The target is a DUF6393 family protein from Pseudomonadota. Its binding site is a stretch of β-sheet, where valines lie among lysines and arginines, together with nearby loops and the end of the chain.

Target sequence: MSRLLQEVFSSPVPTGFQQVDVSARVRTIVPMGKTRSQVLAALETVSSSKIVIDLPEQLVVRHDKGRPMLDPDARSVVMTFSFNKQHNLTGVRAVYLKSQ

The starting design is a 93-residue minibinder: GNYDKKQIKKDLGLVDDKEKIADEIKKNAKDKKAVKKLFKKFKKINRIFRKRYGLFPPQELIELLKIKGVGDALANELKDHAKETREFLKKQL

Computed backbone of the complex, before any changes:
Amino acid sequence: MSRLLQEVFSSPVPTGFQQVDVSARVRTIVPMGKTRSQVLAALETVSSSKIVIDLPEQLVVRHDKGRPMLDPDARSVVMTFSFNKQHNLTGVRAVYLKSQ
Amino acid sequence: GNYDKKQIKKDLGLVDDKEKIADEIKKNAKDKKAVKKLFKKFKKINRIFRKRYGLFPPQELIELLKIKGVGDALANELKDHAKETREFLKKQL
């Protein structure tokens, strides 16, 4: 498990339909100013991550722990990375949620 | 569980309805209100699968609704969810 995902999943497990903002935790691993390539490298240590949006100005990545459709304890994080025209990181939004 | 195979065959047809909604989201990808409405409809159909088979709705995808221009990505994710539902049902036959 990558350092990025270890940091996110160490957060308190969401309850009910709660969504936990873990943006600050992701920023400790992937701080502002990282290049898009450095962000991709940080993500490539996780084989089960899915890039949902892959644009020069934006990466959206989803990672599931467990199987959201089948596992009652499955959890997900959705990470949105924003980049400027020089391809440097200017924004991180990350939300950690339990699938039920 | 042991599921009624006749019911499973009927419910495989209902998975087509989930796929149709994902297709409609793709057609309306730039209309955020339509995408939200269609996503709710997808989850409503999924209540049948949750009730009958214990299959959870794609709640993890709700965060995608907050991203501008995401309709194509959400549609693809919902097609994958429908595919996963179909594979689950086929395993029960």
């Amino acid at each position: 498990m990558s350092r990025l995902l270890q940091e996110v999943f160490s957060s308190p497990v969401p309850t009910g339909f709660q969504q936990v903002d873990v943006s600050a935790r992701v920023r400790t691993i992937v701080p502002m100013g990282k290049t898009r390539s450095q962000v991709l490298a940080a993500l490539e240590t996780v084989s089960s991550s899915k890039i949902v949006i892959d644009l020069p100005e934006q990466l959206v990545v989803r990672h599931d722990k467990g199987r959201p459709m089948l596992d009652p304890d499955a959890r997900s994080v959705v990470m949105t990375f924003s980049f400027n025209k020089q391809h440097n990181l200017t924004g991180v939004r990350a939300v950690y949620l339990k699938s039920q | 569980g042991n599921y009624d195979k006749k019911q499973i065959k009927k419910d495989l047809g209902l998975v087509d309805d989930k796929e149709k909604i994902a297709d409609e989201i793709k057609k309306n990808a730039k209309d955020k209100k339509a995408v939200k409405k269609l996503f709710k409809k997808f989850k409503k159909i999924n209540r049948i699968f949750r009730k009958r088979y214990g299959l959870f709705p794609p709640q993890e995808l709700i965060e995608l609704l907050k991203i501008k221009g995401v309709g194509d990505a959400l549609a693809n994710e919902l097609k994958d969810h429908a595919k996963e539902t179909r594979e689950f049902l086929k395993k029960q036959l």

The binder's third and fourth helices lie against the sheet, while the loop before helix 3 meets the target loop running from Pro68 to Pro72. All structures and effects on binding here are computed, reflecting how a structure prediction model judges the interface, and none is measured. Each candidate is compared with the parent, the best design up to that point. Substitutions always refer to the binder.

## Two loop positions and a helix leucine

What happens with L55V, F56T and L61E together? The candidate scores far below the parent. In the parent, the binder's Leu55 and Phe56 rest against target Met69, Phe56 also forms a backbone hydrogen bond with it, and Leu61 touches target Arg62. The variant cannot be placed reliably on the target, so there are no new contacts to read and no single substitution to blame.

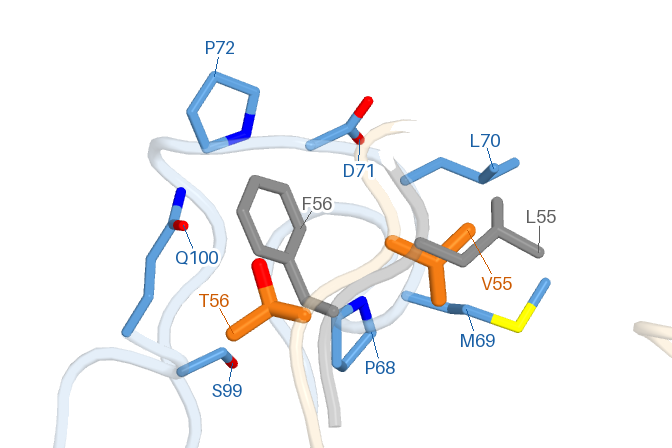
F56T and L55V, laid onto the parent's pose near target Met69 and Pro72, with old side chains in gray, new ones in orange and target residues in blue. Each close-up shows one of several predicted models, with close polar atoms joined by dashes; the text counts only contacts that most of the models share.

## Tyrosine at 60

How does E60Y, in helix 3, fare? It is predicted to bind better and becomes the parent. Glu60 touches target Pro68 and Ser76; tyrosine keeps both and reaches Arg62 as well. An aromatic ring plausibly offers proline and arginine a broader surface to lie against than glutamate does.

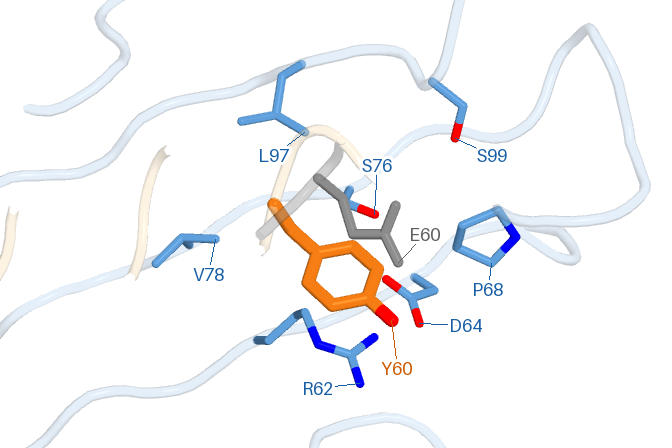
E60Y with target Arg62, Pro68 and Ser76.

## Larger rings and an acid

What about F56W, Q59E and F88Y? The set is predicted to be damaging. Trp56 keeps the backbone bond to target Met69 and adds a hydrogen bond to Gln100, but loses Leu70, Asp71, Pro72 and Ser99. At binder position 59, glutamine touches target Phe17 and Ser99 and bonds to the Lys98 backbone, whereas glutamate only grazes Ser99. Tyr88 meets target Leu70 as phenylalanine does. The losses at 56 or 59 could each contribute.

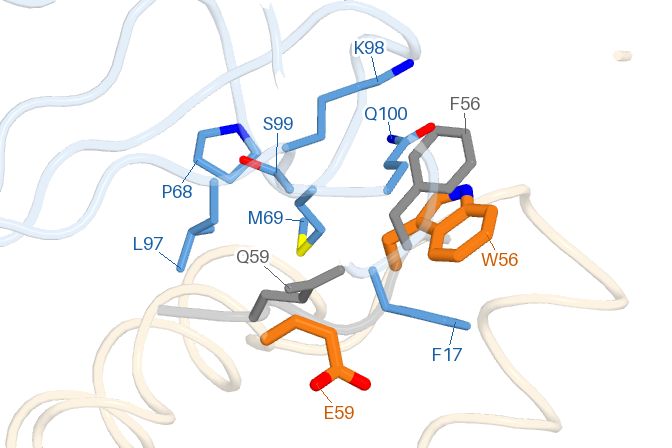
F56W and Q59E near target Phe17, Met69 and Lys98 to Gln100.

## Reversing the charge at 84

What does E84K do in helix 4? It scores far below the parent. Lysine touches target Met69 just as glutamate does, but elsewhere the binder's Asp80 loses its salt bridge to target Lys50, and Phe56 loses target Ser99. The effect may be indirect, since the local contact does not explain it.

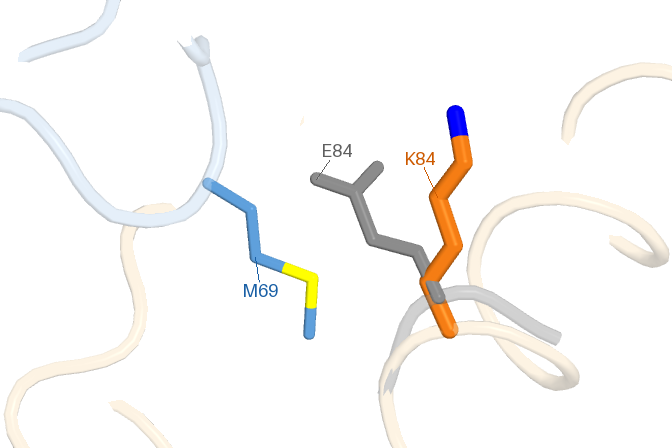
E84K beside target Met69.

## Aromatics on helix 4

How do I67L, H81W and E84Y work together? They are predicted to bind much worse. Leu67 keeps isoleucine's contact with target Val60. Trp81 and Tyr84 still touch target Met69, and the tyrosine adds Leu70. However, the binder's Leu55 and Phe56 both lose Met69, backbone bond included. The larger rings may be crowding the binder loop away from that methionine.

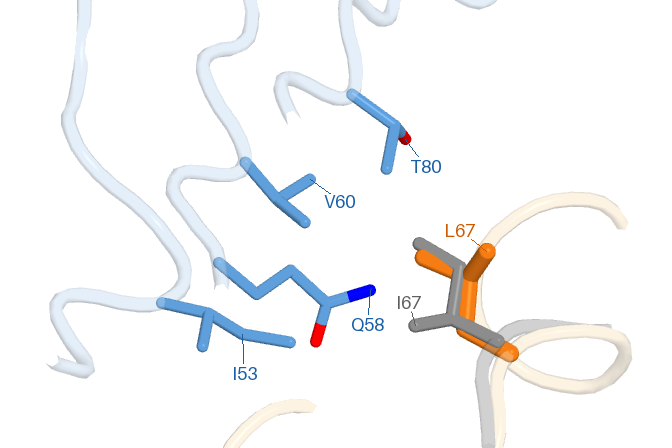
I67L with target Ile53, Gln58, Val60 and Thr80.

## Proline at 56

What comes of F56P alone? The candidate scores far below the parent. Position 56 leaves the target's Met69 to Pro72 stretch and sits by Phe17, Ser99 and Gln100. The backbone bond to Met69 disappears, probably because proline has no amide hydrogen to donate and restricts the loop's shape. The binder's Lys91 also ends up near the like-charged target Arg67.

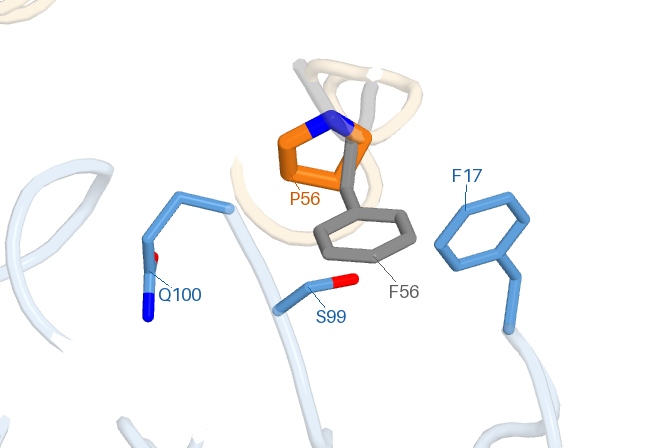
F56P near target Phe17, Ser99 and Gln100, with the old binder laid onto the new pose.

## Methionine at 57

And P57M, one step along the loop? It is predicted to be advantageous and is carried forward. Proline only brushes target Ser99, and methionine only brushes Gln100, so direct contacts explain little. The binder's Pro58 gains target Pro68 while Phe56 loses Ser99, suggesting that a less constrained loop settles differently.

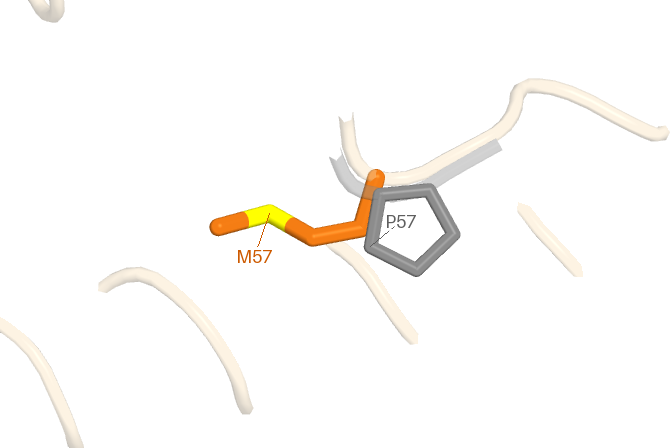
P57M, with no target residue close enough to be drawn.

## From the loop into helix 3

Where do F56K, Q59T and E63F lead? To a score far below the parent's. Lys56 keeps the backbone bond to target Met69 and bonds to the Asp71 backbone, but loses Leu70. Thr59 still touches target Phe17 and bonds to the Lys98 backbone, while losing Ser99. Phe63 retains target Val78 and Val95 but gives up glutamate's Leu97 contact and Arg93 salt bridge. The binder's Tyr60, Ala73 and Glu77 also shed contacts, so the cause is hard to locate.

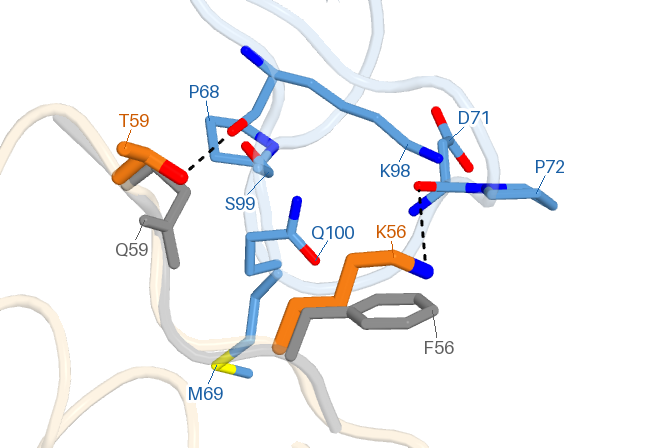
F56K and Q59T near target Met69, Asp71 and Lys98 to Gln100.

## Across both helices

What is the effect of E63Y, V70I and H81N? The candidate scores above the parent and replaces it. Tyr63 gives up the salt bridge to target Arg93 but covers Val78, Val95 and Leu97, a hydrophobic patch that should suit a ring. The binder's Ile70 sits against target Ile53, which valine hardly reaches, and Asn81 draws back from target Met69. Better hydrophobic packing is a plausible reason, though the three substitutions share the credit.

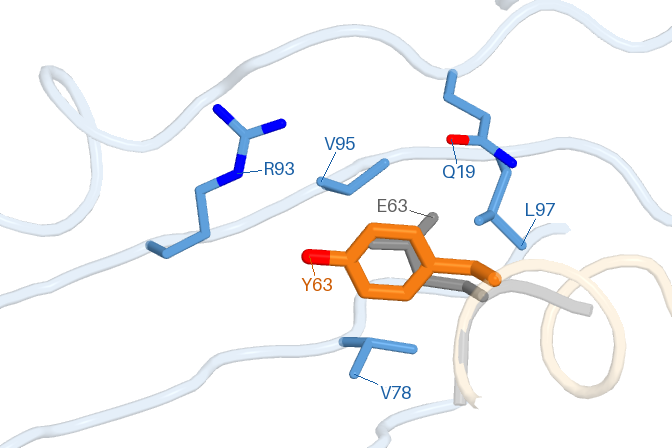
E63Y with target Val78, Arg93, Val95 and Leu97.

## Isoleucine at 56

How does F56I compare? It scores level with the parent, which stays. Isoleucine keeps the backbone bond to target Met69 and most of phenylalanine's contacts, trading Leu70 for Ser99. The binder's Gln59 adds hydrogen bonds to the target backbone at Gly16, Lys98 and Ser99. The aromatic ring appears dispensable.

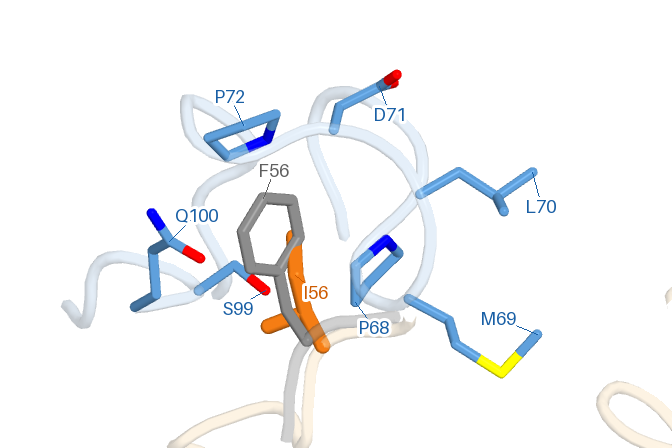
F56I with target Pro68 to Pro72, Ser99 and Gln100.

## Proline in company

What if F56P comes with K66Y and T85A? The candidate is predicted to bind much worse, and its pose shifts. Pro56 touches target Met69 and Gln100 but again lacks the backbone bond. Tyr66 loses lysine's hydrogen bond to target Gln19 and finds no lasting partner, while Ala85 makes firmer contact with Met69 than threonine does. The result agrees with proline alone, although the other substitutions may contribute.

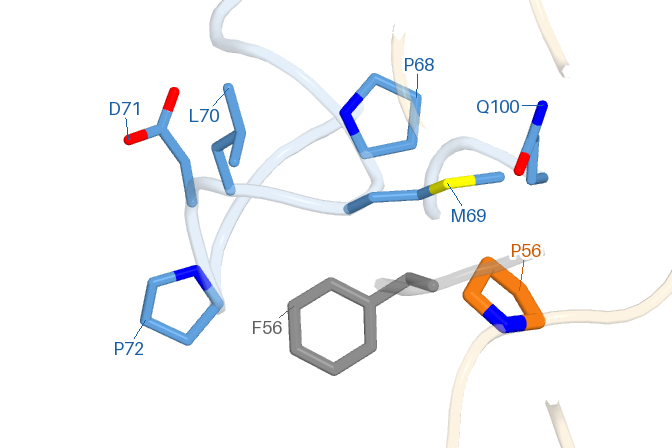
F56P with target Pro68 to Pro72 and Gln100.

## Valine at 56

What does the smaller F56V do? It is predicted to be tolerated, without displacing the parent. Valine packs only against target Gln100, yet the backbone bond to Met69 holds. The binder's Leu55 picks up target Leu70 and Pro58 picks up Met69, perhaps compensating for the missing ring.

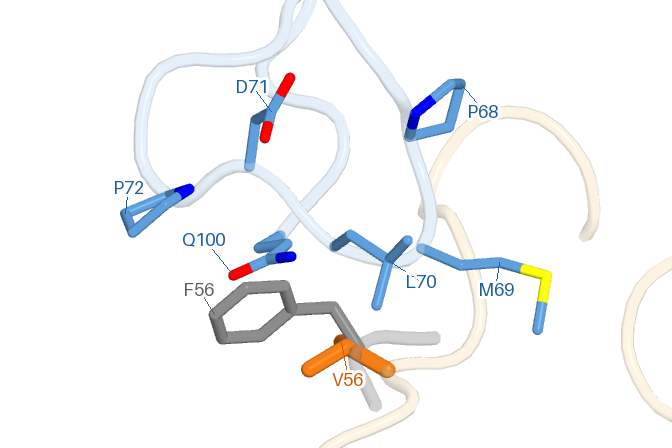
F56V with target Pro68 to Pro72 and Gln100.

## Alanine at 56

And F56A, which leaves just a methyl group? This scores about the same as the parent, so Phe56 remains. Alanine touches target Met69 and Gln100 and keeps the backbone bond, and the binder's Leu55 and Pro58 fill in as they do with valine. The main chain seems to matter more here than the side chain's many contacts.

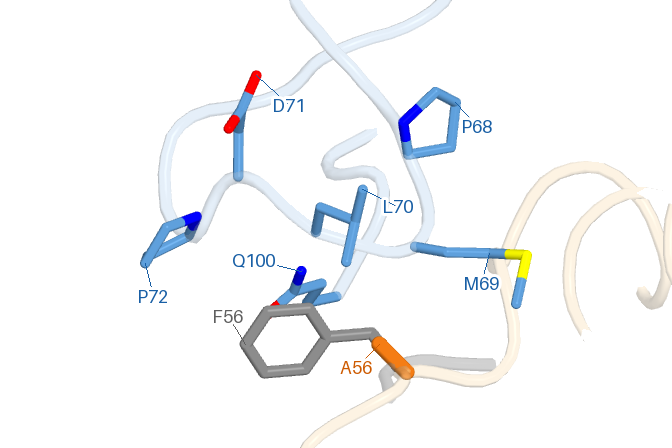
F56A with target Pro68 to Pro72 and Gln100.

## Three hydrophobic substitutions

How do R50F, K66L and A73I fare? They score below the parent. The binder's Arg50, in helix 2, and Lys66 hydrogen-bond to target Gln100 and Gln19 respectively, which their nonpolar replacements cannot do. Ile73 keeps target Ile53 but exchanges Val52 for Val60. The binder's Leu64 also loses Val52, and Glu77 loses packing against target Lys50. Either the missing bonds or the extra bulk could be responsible.

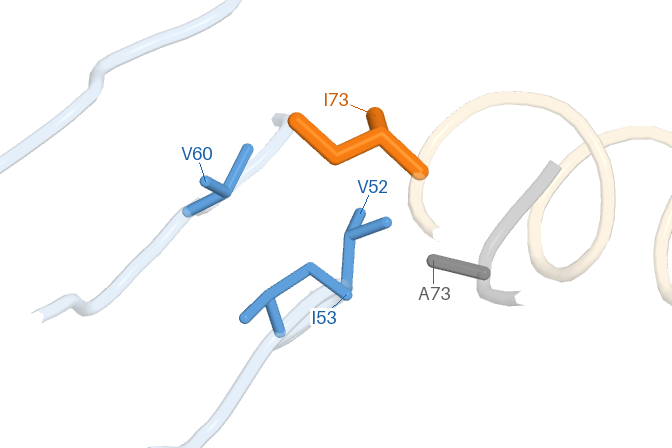
A73I with target Val52, Ile53 and Val60.

## Small residues and a lysine

What results from G54A, A73G and E84K? The set is predicted to be tolerated, and the parent stays. Ala54, like glycine, only skims target Met69. Gly73 loosens the contact with target Val52 and Ile53, and Lys84 still touches Met69. The binder's Phe56 loses packing against the target loop as Leu55 and Pro58 gain some. E84K alone scores far below an earlier parent, so its effect apparently depends on context, in a way the contacts do not settle.

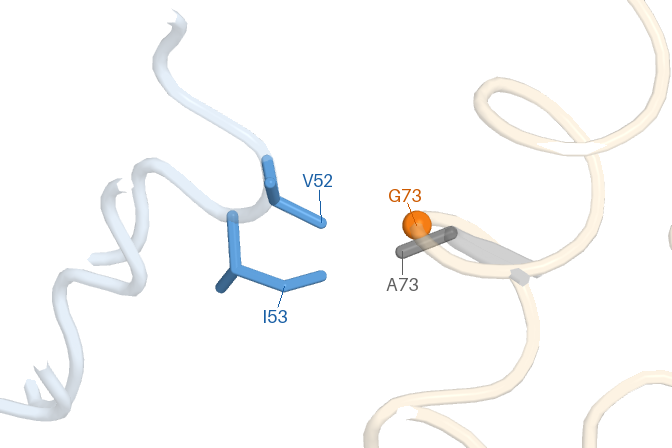
A73G with target Val52 and Ile53.

## Leucine, phenylalanine and proline

What about F56L, Y63F and E84P? The candidate is predicted to bind much worse. Leu56 keeps the backbone bond to target Met69, though it loses Leu70 to Pro72. Phe63 covers the same patch as tyrosine, and Pro84 still touches Met69. Elsewhere, the binder's Lys66, Ala73 and Phe88 lose target Gln19, Ile53 and Leu70 respectively. A proline distorting helix 4 is a reasonable suspect, but it is not tested alone.

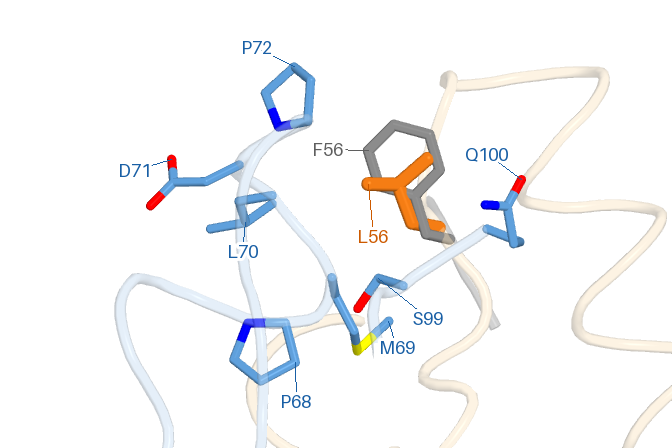
F56L with target Pro68 to Pro72, Ser99 and Gln100.

## Glycine, methionine and aspartate

How do Y63G, K68M and E77D compare? They score far below the parent. Gly63 loses target Val78 and Val95 and scarcely reaches Leu97. Binder position 68 stays peripheral, brushing target Arg93 instead of Gln58. Asp77 keeps the salt bridges to target Lys50 and Arg62 but packs less against Lys50, and the binder's Leu64 loses target Val52. Uncovering the hydrophobic patch is the likeliest cost, though it is not isolated.

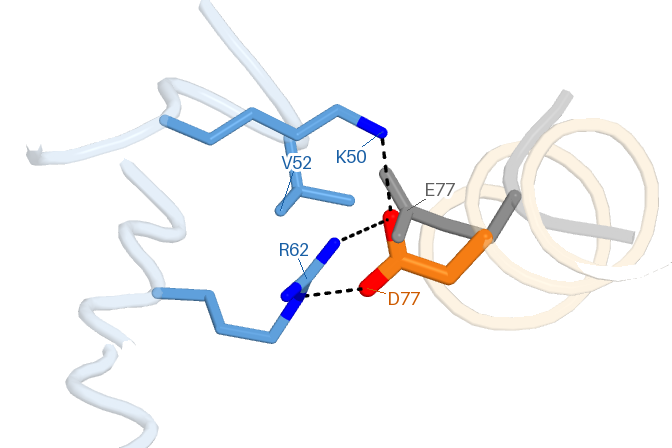
E77D with target Lys50, Val52 and Arg62.

## What the target wants

The best design carries P57M, E60Y, E63Y, V70I and H81N. It scores far above the start and has a confidently predicted interface.

Its sequence: GNYDKKQIKKDLGLVDDKEKIADEIKKNAKDKKAVKKLFKKFKKINRIFRKRYGLFMPQYLIYLLKIKGIGDALANELKDNAKETREFLKKQL

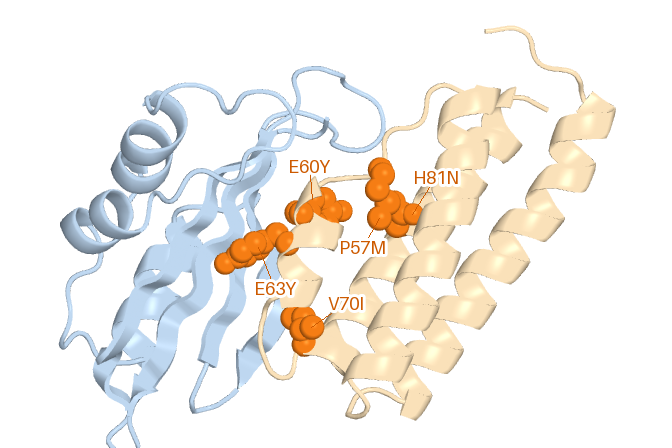
The final complex, with the target in pale blue, the binder in pale orange and side chains that differ from the start as orange spheres.

The predictions favor aromatic and hydrophobic cover over the sheet. Binder Tyr60 lies against target Arg62, Pro68 and Ser76, and is advantageous on its own. Tyr63 over target Val78, Val95 and Leu97, and Ile70 against target Ile53, are supported as part of a group. The binder's Leu64 and small Ala73 cover target Val52.

In the binder loop, the predictions favor a backbone at 56 that can hydrogen-bond to target Met69, although that bond alone does not ensure a good score. Phenylalanine, isoleucine, valine and alanine serve about equally, while proline is the residue to avoid. Methionine is preferred to proline at 57.

Around these, the best design keeps acidic Glu77 and Asp80 facing target Lys50, with Glu77 also pairing with Arg62. The binder's Arg50 and Lys66 donate hydrogen bonds to target glutamines, and Gln59 sits by target Phe17 and the chain's end. Combinations that remove those hydrogen bonds, strip position 63 to glycine, put large rings at 81 and 84, or place proline in helix 4 are all predicted to bind worse. Lysine at 84 is a risk that depends on its surroundings.